Substitutions in a minibinder against an Smr domain-containing protein

The target is an Smr domain-containing protein from the Terrabacteria group.

Target sequence: MHKVKKQSYQKKIWSDPFINILPSIDLHGYSRDLIYTPVNDFINDNLKLGKKKIVVVHGIGEGILKEELRLLFKNDKRVKTMYTPASNIGCTIIELF

Starting binder sequence: SEEEEEEAIRMLKRQYDTLLELRDSGDLNEDKLANIRKVMRQMKSGYEEELKEVEDEKIRKLLEEILKLIDKILKEVDKIEREVRERKSQ

A model of the two together, with the target as the first chain:
Amino acid sequence: MHKVKKQSYQKKIWSDPFINILPSIDLHGYSRDLIYTPVNDFINDNLKLGKKKIVVVHGIGEGILKEELRLLFKNDKRVKTMYTPASNIGCTIIELF
Amino acid sequence: SEEEEEEAIRMLKRQYDTLLELRDSGDLNEDKLANIRKVMRQMKSGYEEELKEVEDEKIRKLLEEILKLIDKILKEVDKIEREVRERKSQ
């Protein structure tokens, strides 16, 4: 008779209830060399509206769009931080100044 | 693992900041607040179950911090919901 093994933790599926409330842009269907202008415009539009956080949806796949997004904007003067929440690895949240 | 709990803490702090920003921008209504509360309560229940099973004291302290952060978010949600309801009743 085996003692029931206690799994220390099962990873919980985190849900982020804020993502669908935040302004978002979906990059599905974009090639990596075409994402700068729409994201740049999206940042500017949301700064005009006083928004401090935006969501960029890039998908999970190979991470090509995620990495290009990061390369283009990680040192942008308008960008305070960029992170991908554990609850939704298909998006990147950009915090604006 | 300890890293998983530390990431949850970072996530929850960011979510609290986001809640306050959405409050200040006027982007919250009763339906959105109800959904936030539902998700936070589900998360709270999950971490409460983990707390019952944990033996590592470092992880226990991290789980207690997680639960405190979830409660902080839930309290702010309740406060915002009252403010939203007061505006609708005027």

All structures and binding outcomes described here are computational predictions, not measurements.

Trial 1 makes the substitution Ile36Val in the binder's second helix, where isoleucine packs against target Pro17, Phe18 and Ile21. The variant is predicted to bind far worse than the starting design, which remains the incumbent. The model finds no reliable placement for it on the target. Valine is only one carbon smaller, so this hydrophobic patch may depend on the full reach of isoleucine.

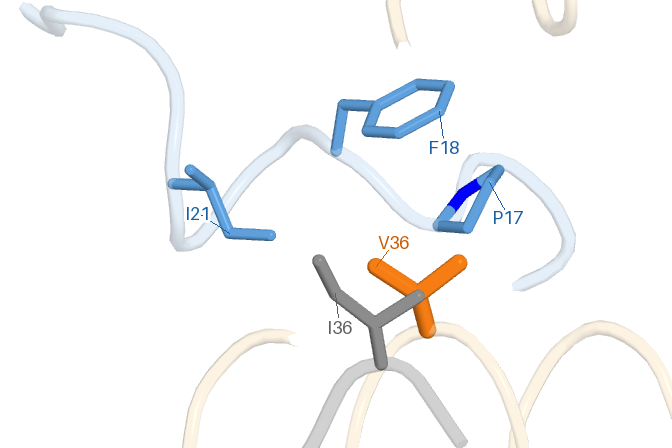
Ile36Val beside target Pro17, Phe18 and Ile21, with the old side chain gray, the new one orange and target residues blue. These views use one predicted model apiece and draw its polar contacts as dashes; only those that persist from model to model count as bonds in the text.

Trial 2 introduces Gln15Trp in the first helix, where glutamine rests on target Phe18. Predicted binding is improved, and the variant becomes the incumbent. Tryptophan lies along the target loop from Ser15 to Phe18, and its broad ring probably buries more surface than glutamine can. Nearby, binder Met43 replaces Met11 against target Trp14, and binder Ile36 loses touch with target Ile21.

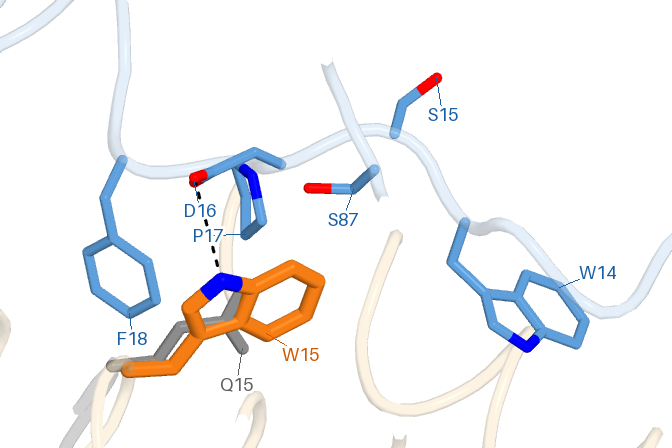
Gln15Trp with target residues Trp14 to Phe18 and Ser87.

Trial 3 combines Ser25Gln/Lys32His. Ser25, in the first helix, has no consistent target contact, while Lys32, in the second, lies against target Ile21. The pair is predicted to improve binding and is carried forward. Gln25 hydrogen-bonds to the backbone of target Gly50 and packs on Lys51, while His32 keeps the Ile21 contact. Either the longer reach of glutamine or the removal of a positive charge facing a lysine-rich target could help, and the two effects are not separated.

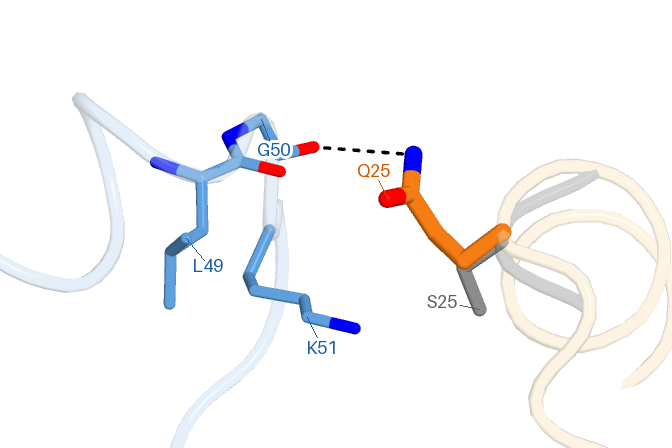
Ser25Gln with target Leu49, Gly50 and Lys51.

Trial 4 tests Glu4Asp/Tyr47Trp. Glu4, near the start of the first helix, grazes target Ser8 and Lys11, and Tyr47, in the second helix, both packs on and hydrogen-bonds to target Trp14. Predicted binding is essentially unchanged, and the incumbent stays. Asp4 brushes target Gln10 and Lys11, while Trp47 leaves Trp14 and only skims Tyr9. The tyrosine's contacts therefore seem dispensable.

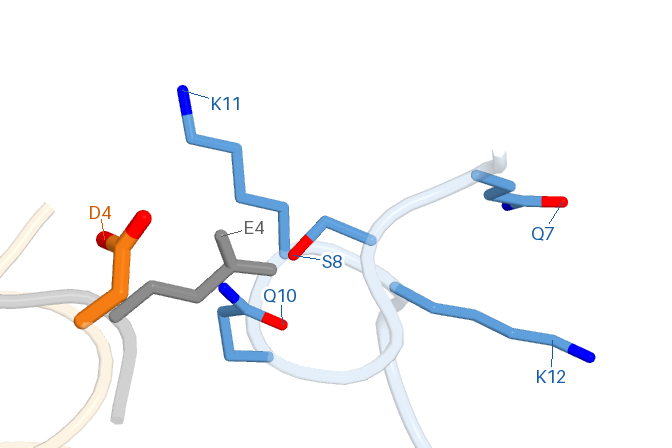
Glu4Asp with target Gln7, Ser8, Gln10, Lys11 and Lys12.

In trial 5, Gln25Arg/Asp27Tyr replaces the glutamine that meets target Gly50 and Lys51, along with a loop aspartate that forms a salt bridge to Lys51. The combination is predicted to be severely damaging and is discarded. Arg25 keeps the backbone hydrogen bond to Gly50, and Tyr27 packs on Lys51, but the salt bridge is gone. Removing a negative charge and adding a positive one beside a run of target lysines is a plausible cause, although neither substitution can be blamed individually.

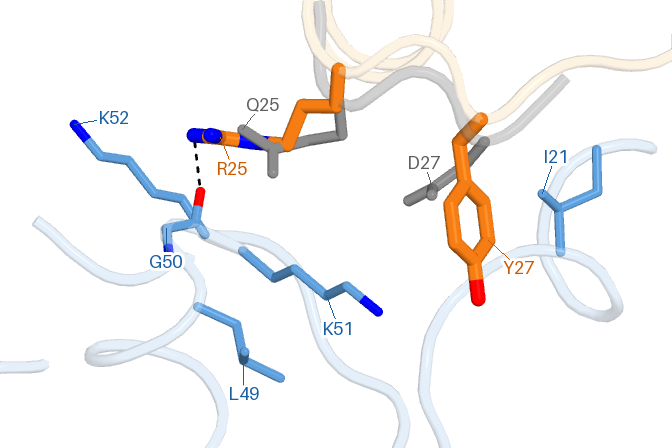
Gln25Arg/Asp27Tyr with target Ile21 and Leu49 to Lys52.

Trial 6 places Leu22Lys in the first helix, where the binder's leucine packs on target Ile21 and Leu22. This is predicted to impair binding sharply, and leucine is retained. Lysine still touches Ile21, but it loses target Leu22, as does binder Thr18, and it brings its charge close to target Lys51. Poorer hydrophobic packing and electrostatic repulsion probably act together.

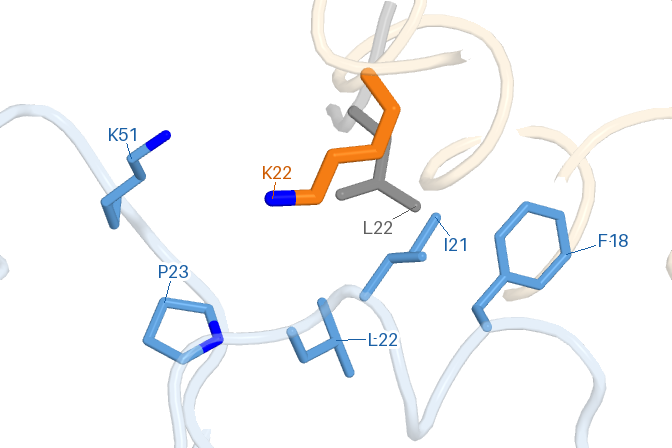
Leu22Lys with target Phe18, Ile21, Leu22, Pro23 and Lys51.

Trial 7 makes Ile59Ala in the third helix, at a position with no steady target contact. The substitution is predicted to be tolerated, without displacing the incumbent. Alanine makes no contact either, consistent with a site outside the interface.

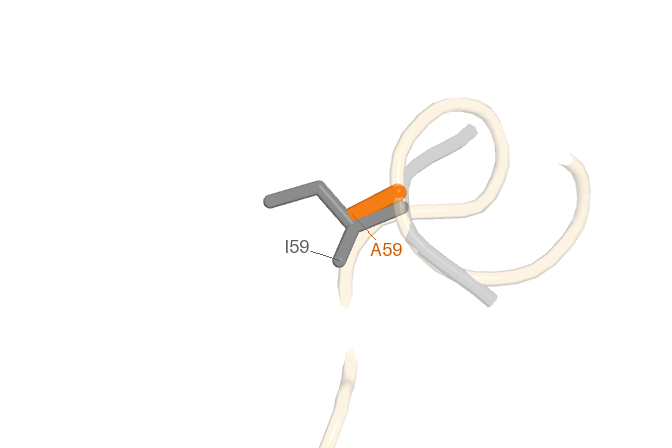
Ile59Ala, with no target residue near enough to be drawn.

Trial 8 examines Asp17Ser in the first helix. The aspartate forms a salt bridge with target Lys53 but also lies near the like-charged target Glu95. Predicted binding is about the same, so Asp17 stays. Serine hardly reaches either residue, and binder Glu21 loses a hydrogen bond to the backbone of target Lys52. Giving up an attraction and a repulsion together may leave little net effect.

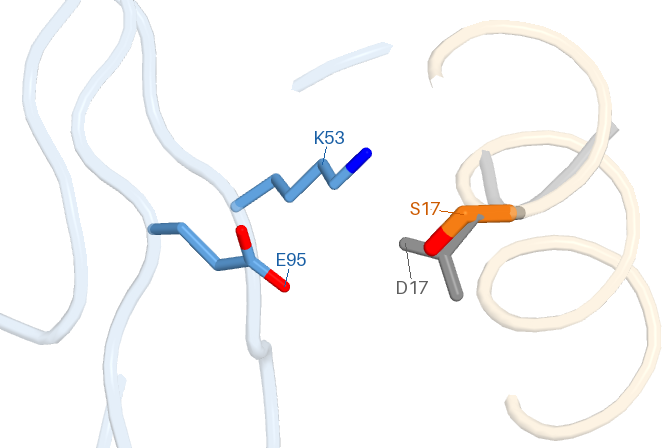
Asp17Ser with target Lys53 and Glu95.

Trial 9 substitutes Tyr47Val, replacing the ring that packs on and hydrogen-bonds to target Trp14. The variant is predicted to bind about as well as the incumbent and is not adopted. Valine settles against target Tyr9 instead, and the bond from binder Glu21 to the target Lys52 backbone again disappears. As with tryptophan at this position, losing the Trp14 contacts appears to cost little.

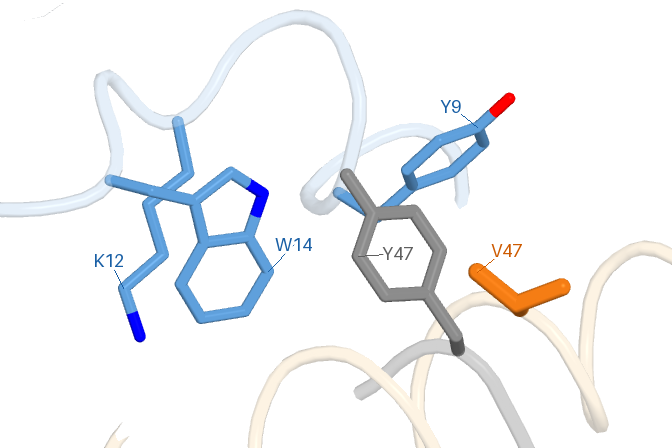
Tyr47Val with target Tyr9, Lys12 and Trp14.

Trial 10 reverses a charge in the second helix with Glu53Arg, at a residue that has no lasting target contact in the incumbent. There is no appreciable change in predicted binding, and glutamate is kept. Arginine also finds no steady partner, which probably explains why the charge matters so little here.

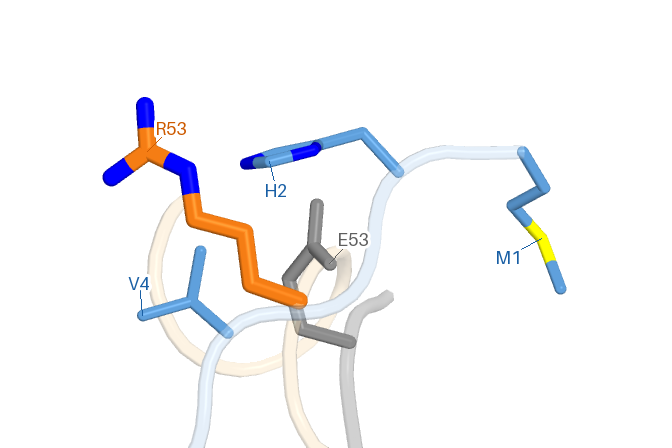
Glu53Arg with target Met1, His2 and Val4.

Trial 11 pairs Trp15Lys/Leu22Gln. The tryptophan covers target Ser15 to Phe18, and the leucine contacts target Ile21 and Leu22. Predicted binding is greatly reduced, and both are rejected. Lys15 forms a salt bridge with target Asp16 and touches Phe18, while Gln22 retains the leucine's neighbors. The binder shifts on the target, with binder Arg14 and Asp17 releasing target Lys53 and binder Glu21 engaging it. The new ionic contacts apparently cannot make up for the lost hydrophobic surface, though the share of each substitution is unknown.

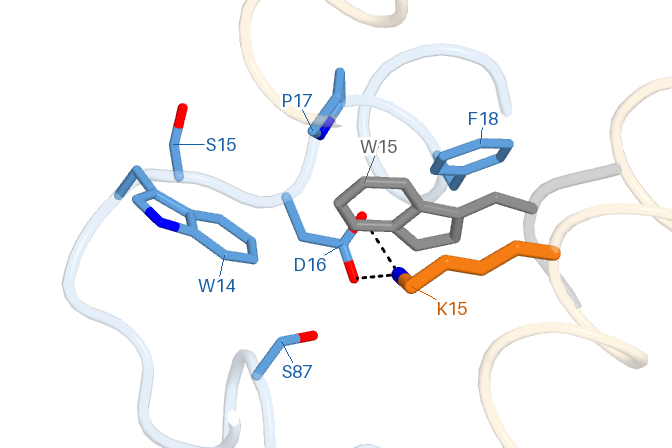
Trp15Lys with target Trp14 to Phe18 and Ser87.

Trial 12 makes Arg14Ser in the first helix, where arginine has a backbone hydrogen bond with target Lys53 and packs on target Tyr83. It is predicted to be neutral, leaving the incumbent in place. Serine also hydrogen-bonds to Lys53, but the Tyr83 contact is lost, as is the salt bridge from binder Asp17 to Lys53. A long side chain does not seem necessary here.

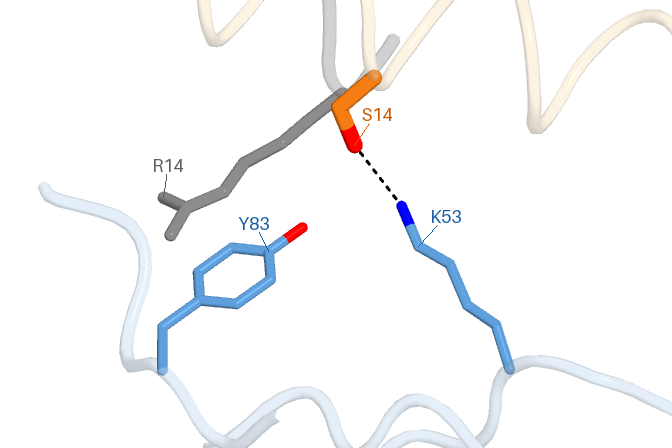
Arg14Ser with target Lys53 and Tyr83.

Trial 13 applies Arg14Glu/Trp15Tyr to the arginine that meets target Lys53 and Tyr83 and the tryptophan that spans target Ser15 to Phe18. This variant is predicted to bind much worse and is set aside. Glu14 makes a salt bridge with Lys53 and a hydrogen bond with Tyr83, while binder Asp17 loses its own bridge to Lys53. Tyr15 covers Asp16 to Phe18 but misses Ser15. The smaller ring may fit the loop less well, or the glutamate may compete with neighboring acidic residues, and the trial cannot distinguish these explanations.

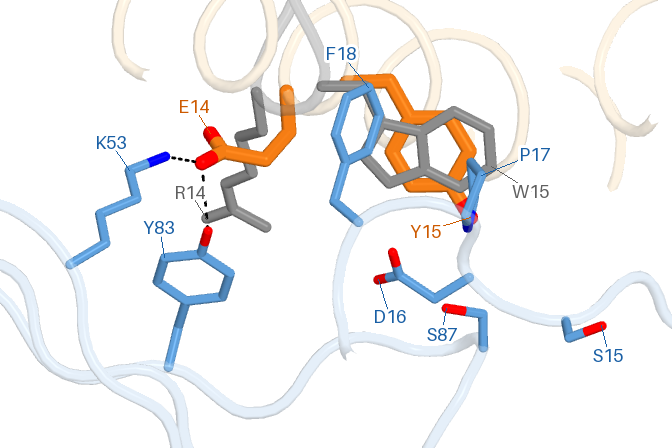
Arg14Glu/Trp15Tyr with target Ser15 to Phe18, Lys53, Tyr83 and Ser87.

Trial 14 tests Gln25Tyr, replacing the glutamine that bonds to the target Gly50 backbone and leans on Lys51. Predicted binding is effectively unchanged, and Gln25 remains. Tyrosine keeps the Lys51 packing and hydrogen-bonds to the backbone of target Lys52 and Lys53. Binder Glu21 gives up Lys52 for a salt bridge with Lys53, and binder Arg14 loses its backbone bond. One polar network seems to replace another of similar worth.

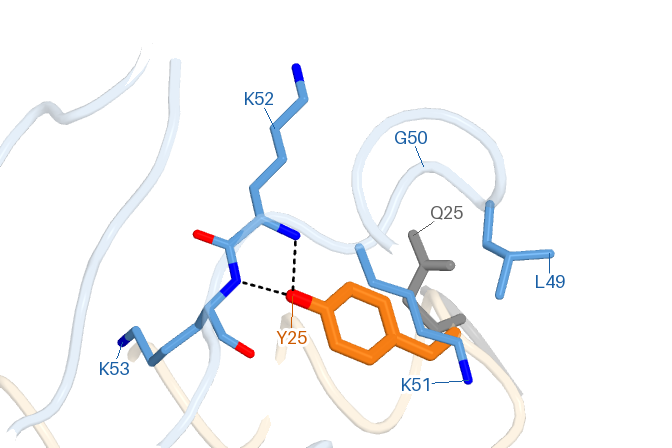
Gln25Tyr with target Leu49 to Lys53.

Trial 15 shortens an acidic side chain in the first helix with Glu21Asp. The glutamate packs on target Lys52 and hydrogen-bonds to its backbone. The substitution is predicted to be advantageous and joins the incumbent. Aspartate still packs on Lys52 and forms a salt bridge with target Lys53. Binder Gln25 moves its hydrogen bond from the Gly50 backbone to that of Lys52, while binder Arg14 and Thr18 lose their hydrogen bonds with Lys53 and Thr18 packs against it instead. Because a similar bridge brings no predicted gain in trial 14, the benefit may lie in how the shorter side chain lets this whole group fit.

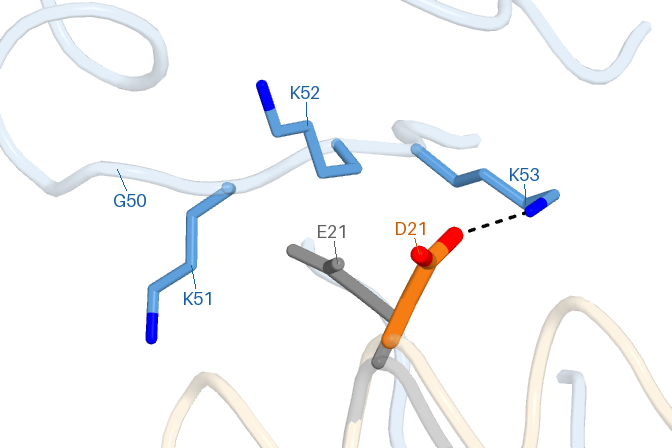
Glu21Asp with target Gly50 to Lys53.

Trial 16 combines Leu22Ile/Val39Met. The leucine lies against target Ile21 and Leu22, and Val39, in the second helix, against target Pro17. Predicted binding is strongly reduced, so the incumbent stands. Ile22 adds target Phe18 to its contacts, and Met39 extends to target Trp14 and Ser15, but binder Ile36 loses Pro17 and binder Tyr47 loses its hydrogen bond to Trp14. Altered branching or added bulk may disturb a close fit, although the contacts alone do not explain so large a decline.

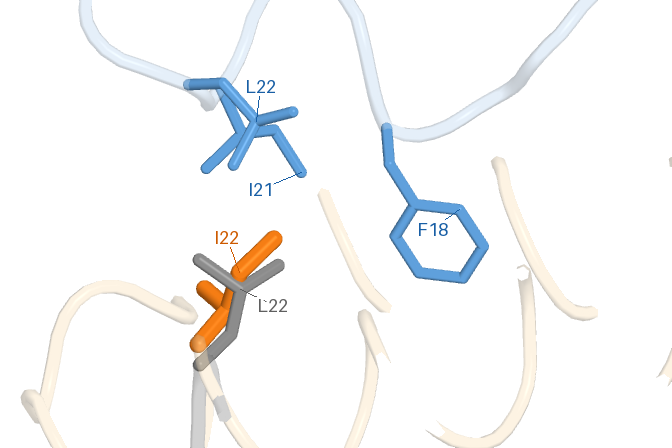
Leu22Ile with target Phe18, Ile21 and Leu22.

Trial 17 makes Glu4Asp alone, with the glutamate now packing on target Lys11. It is predicted to be tolerated but is not carried forward. The shorter aspartate only grazes Lys11, suggesting that this peripheral contact contributes little.

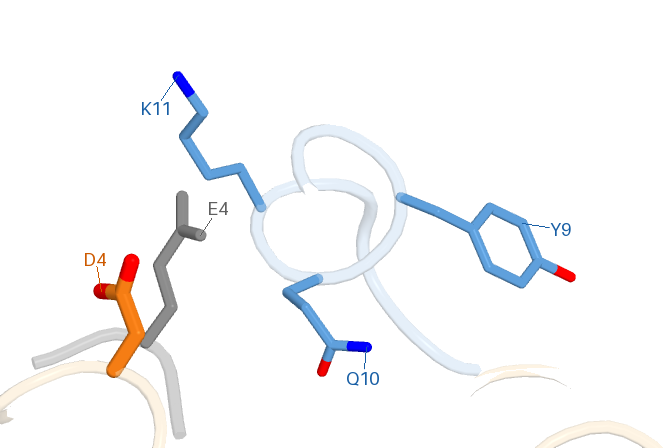
Glu4Asp with target Tyr9, Gln10 and Lys11.

Trial 18 introduces Gln25Tyr/Asn35Tyr. Gln25 packs on target Lys51 and bonds to the Lys52 backbone, while Asn35, in the second helix, just brushes target Pro17. The pair is predicted to impair binding severely and is dropped. Tyr25 contacts target Pro23 and Lys51 and bonds to the backbone of Lys52 and Lys53, Tyr35 packs on Pro17, and binder Asp21 loses Lys52. Crowding by Tyr35 is a possible cause, since Gln25Tyr alone is neutral in trial 14. That trial has Glu21, however, so a poor match between Tyr25 and Asp21 is also possible.

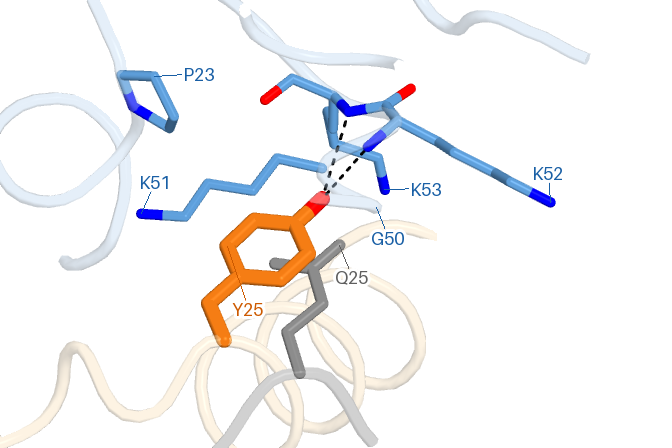
Gln25Tyr with target Pro23 and Gly50 to Lys53.

The best design carries Gln15Trp/Glu21Asp/Ser25Gln/Lys32His and is predicted to bind far better than the starting design, with a confidently modelled interface.

Final binder sequence: SEEEEEEAIRMLKRWYDTLLDLRDQGDLNEDHLANIRKVMRQMKSGYEEELKEVEDEKIRKLLEEILKLIDKILKEVDKIEREVRERKSQ

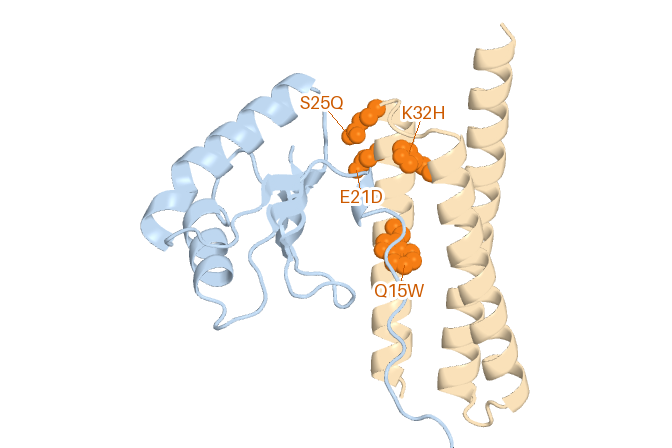
The final complex, with the target pale blue, the binder pale orange and the side chains that differ from the start shown as orange spheres.

The predictions favor a binder that fits closely over the hydrophobic patch formed by target Pro17, Phe18, Ile21 and Leu22. On the binder, this means a broad tryptophan ring at position 15, leucine at 22 and isoleucine at 36, supported by Thr18, Leu19, His32 and Val39. Beside that patch, target Lys51 to Lys53 are best met by acidic and hydrogen-bonding side chains, namely a short aspartate at binder position 21, glutamine at 25 and aspartate at 27. Binder positions 4, 14, 17, 47, 53 and 59 each accept at least one replacement with little predicted effect. The models argue against shortening Ile36 and against placing positive charge near target Lys51. They also suggest caution in replacing binder Trp15 or Leu22, or in adding bulk at positions 35 and 39 over target Pro17, though most of that evidence comes from paired substitutions.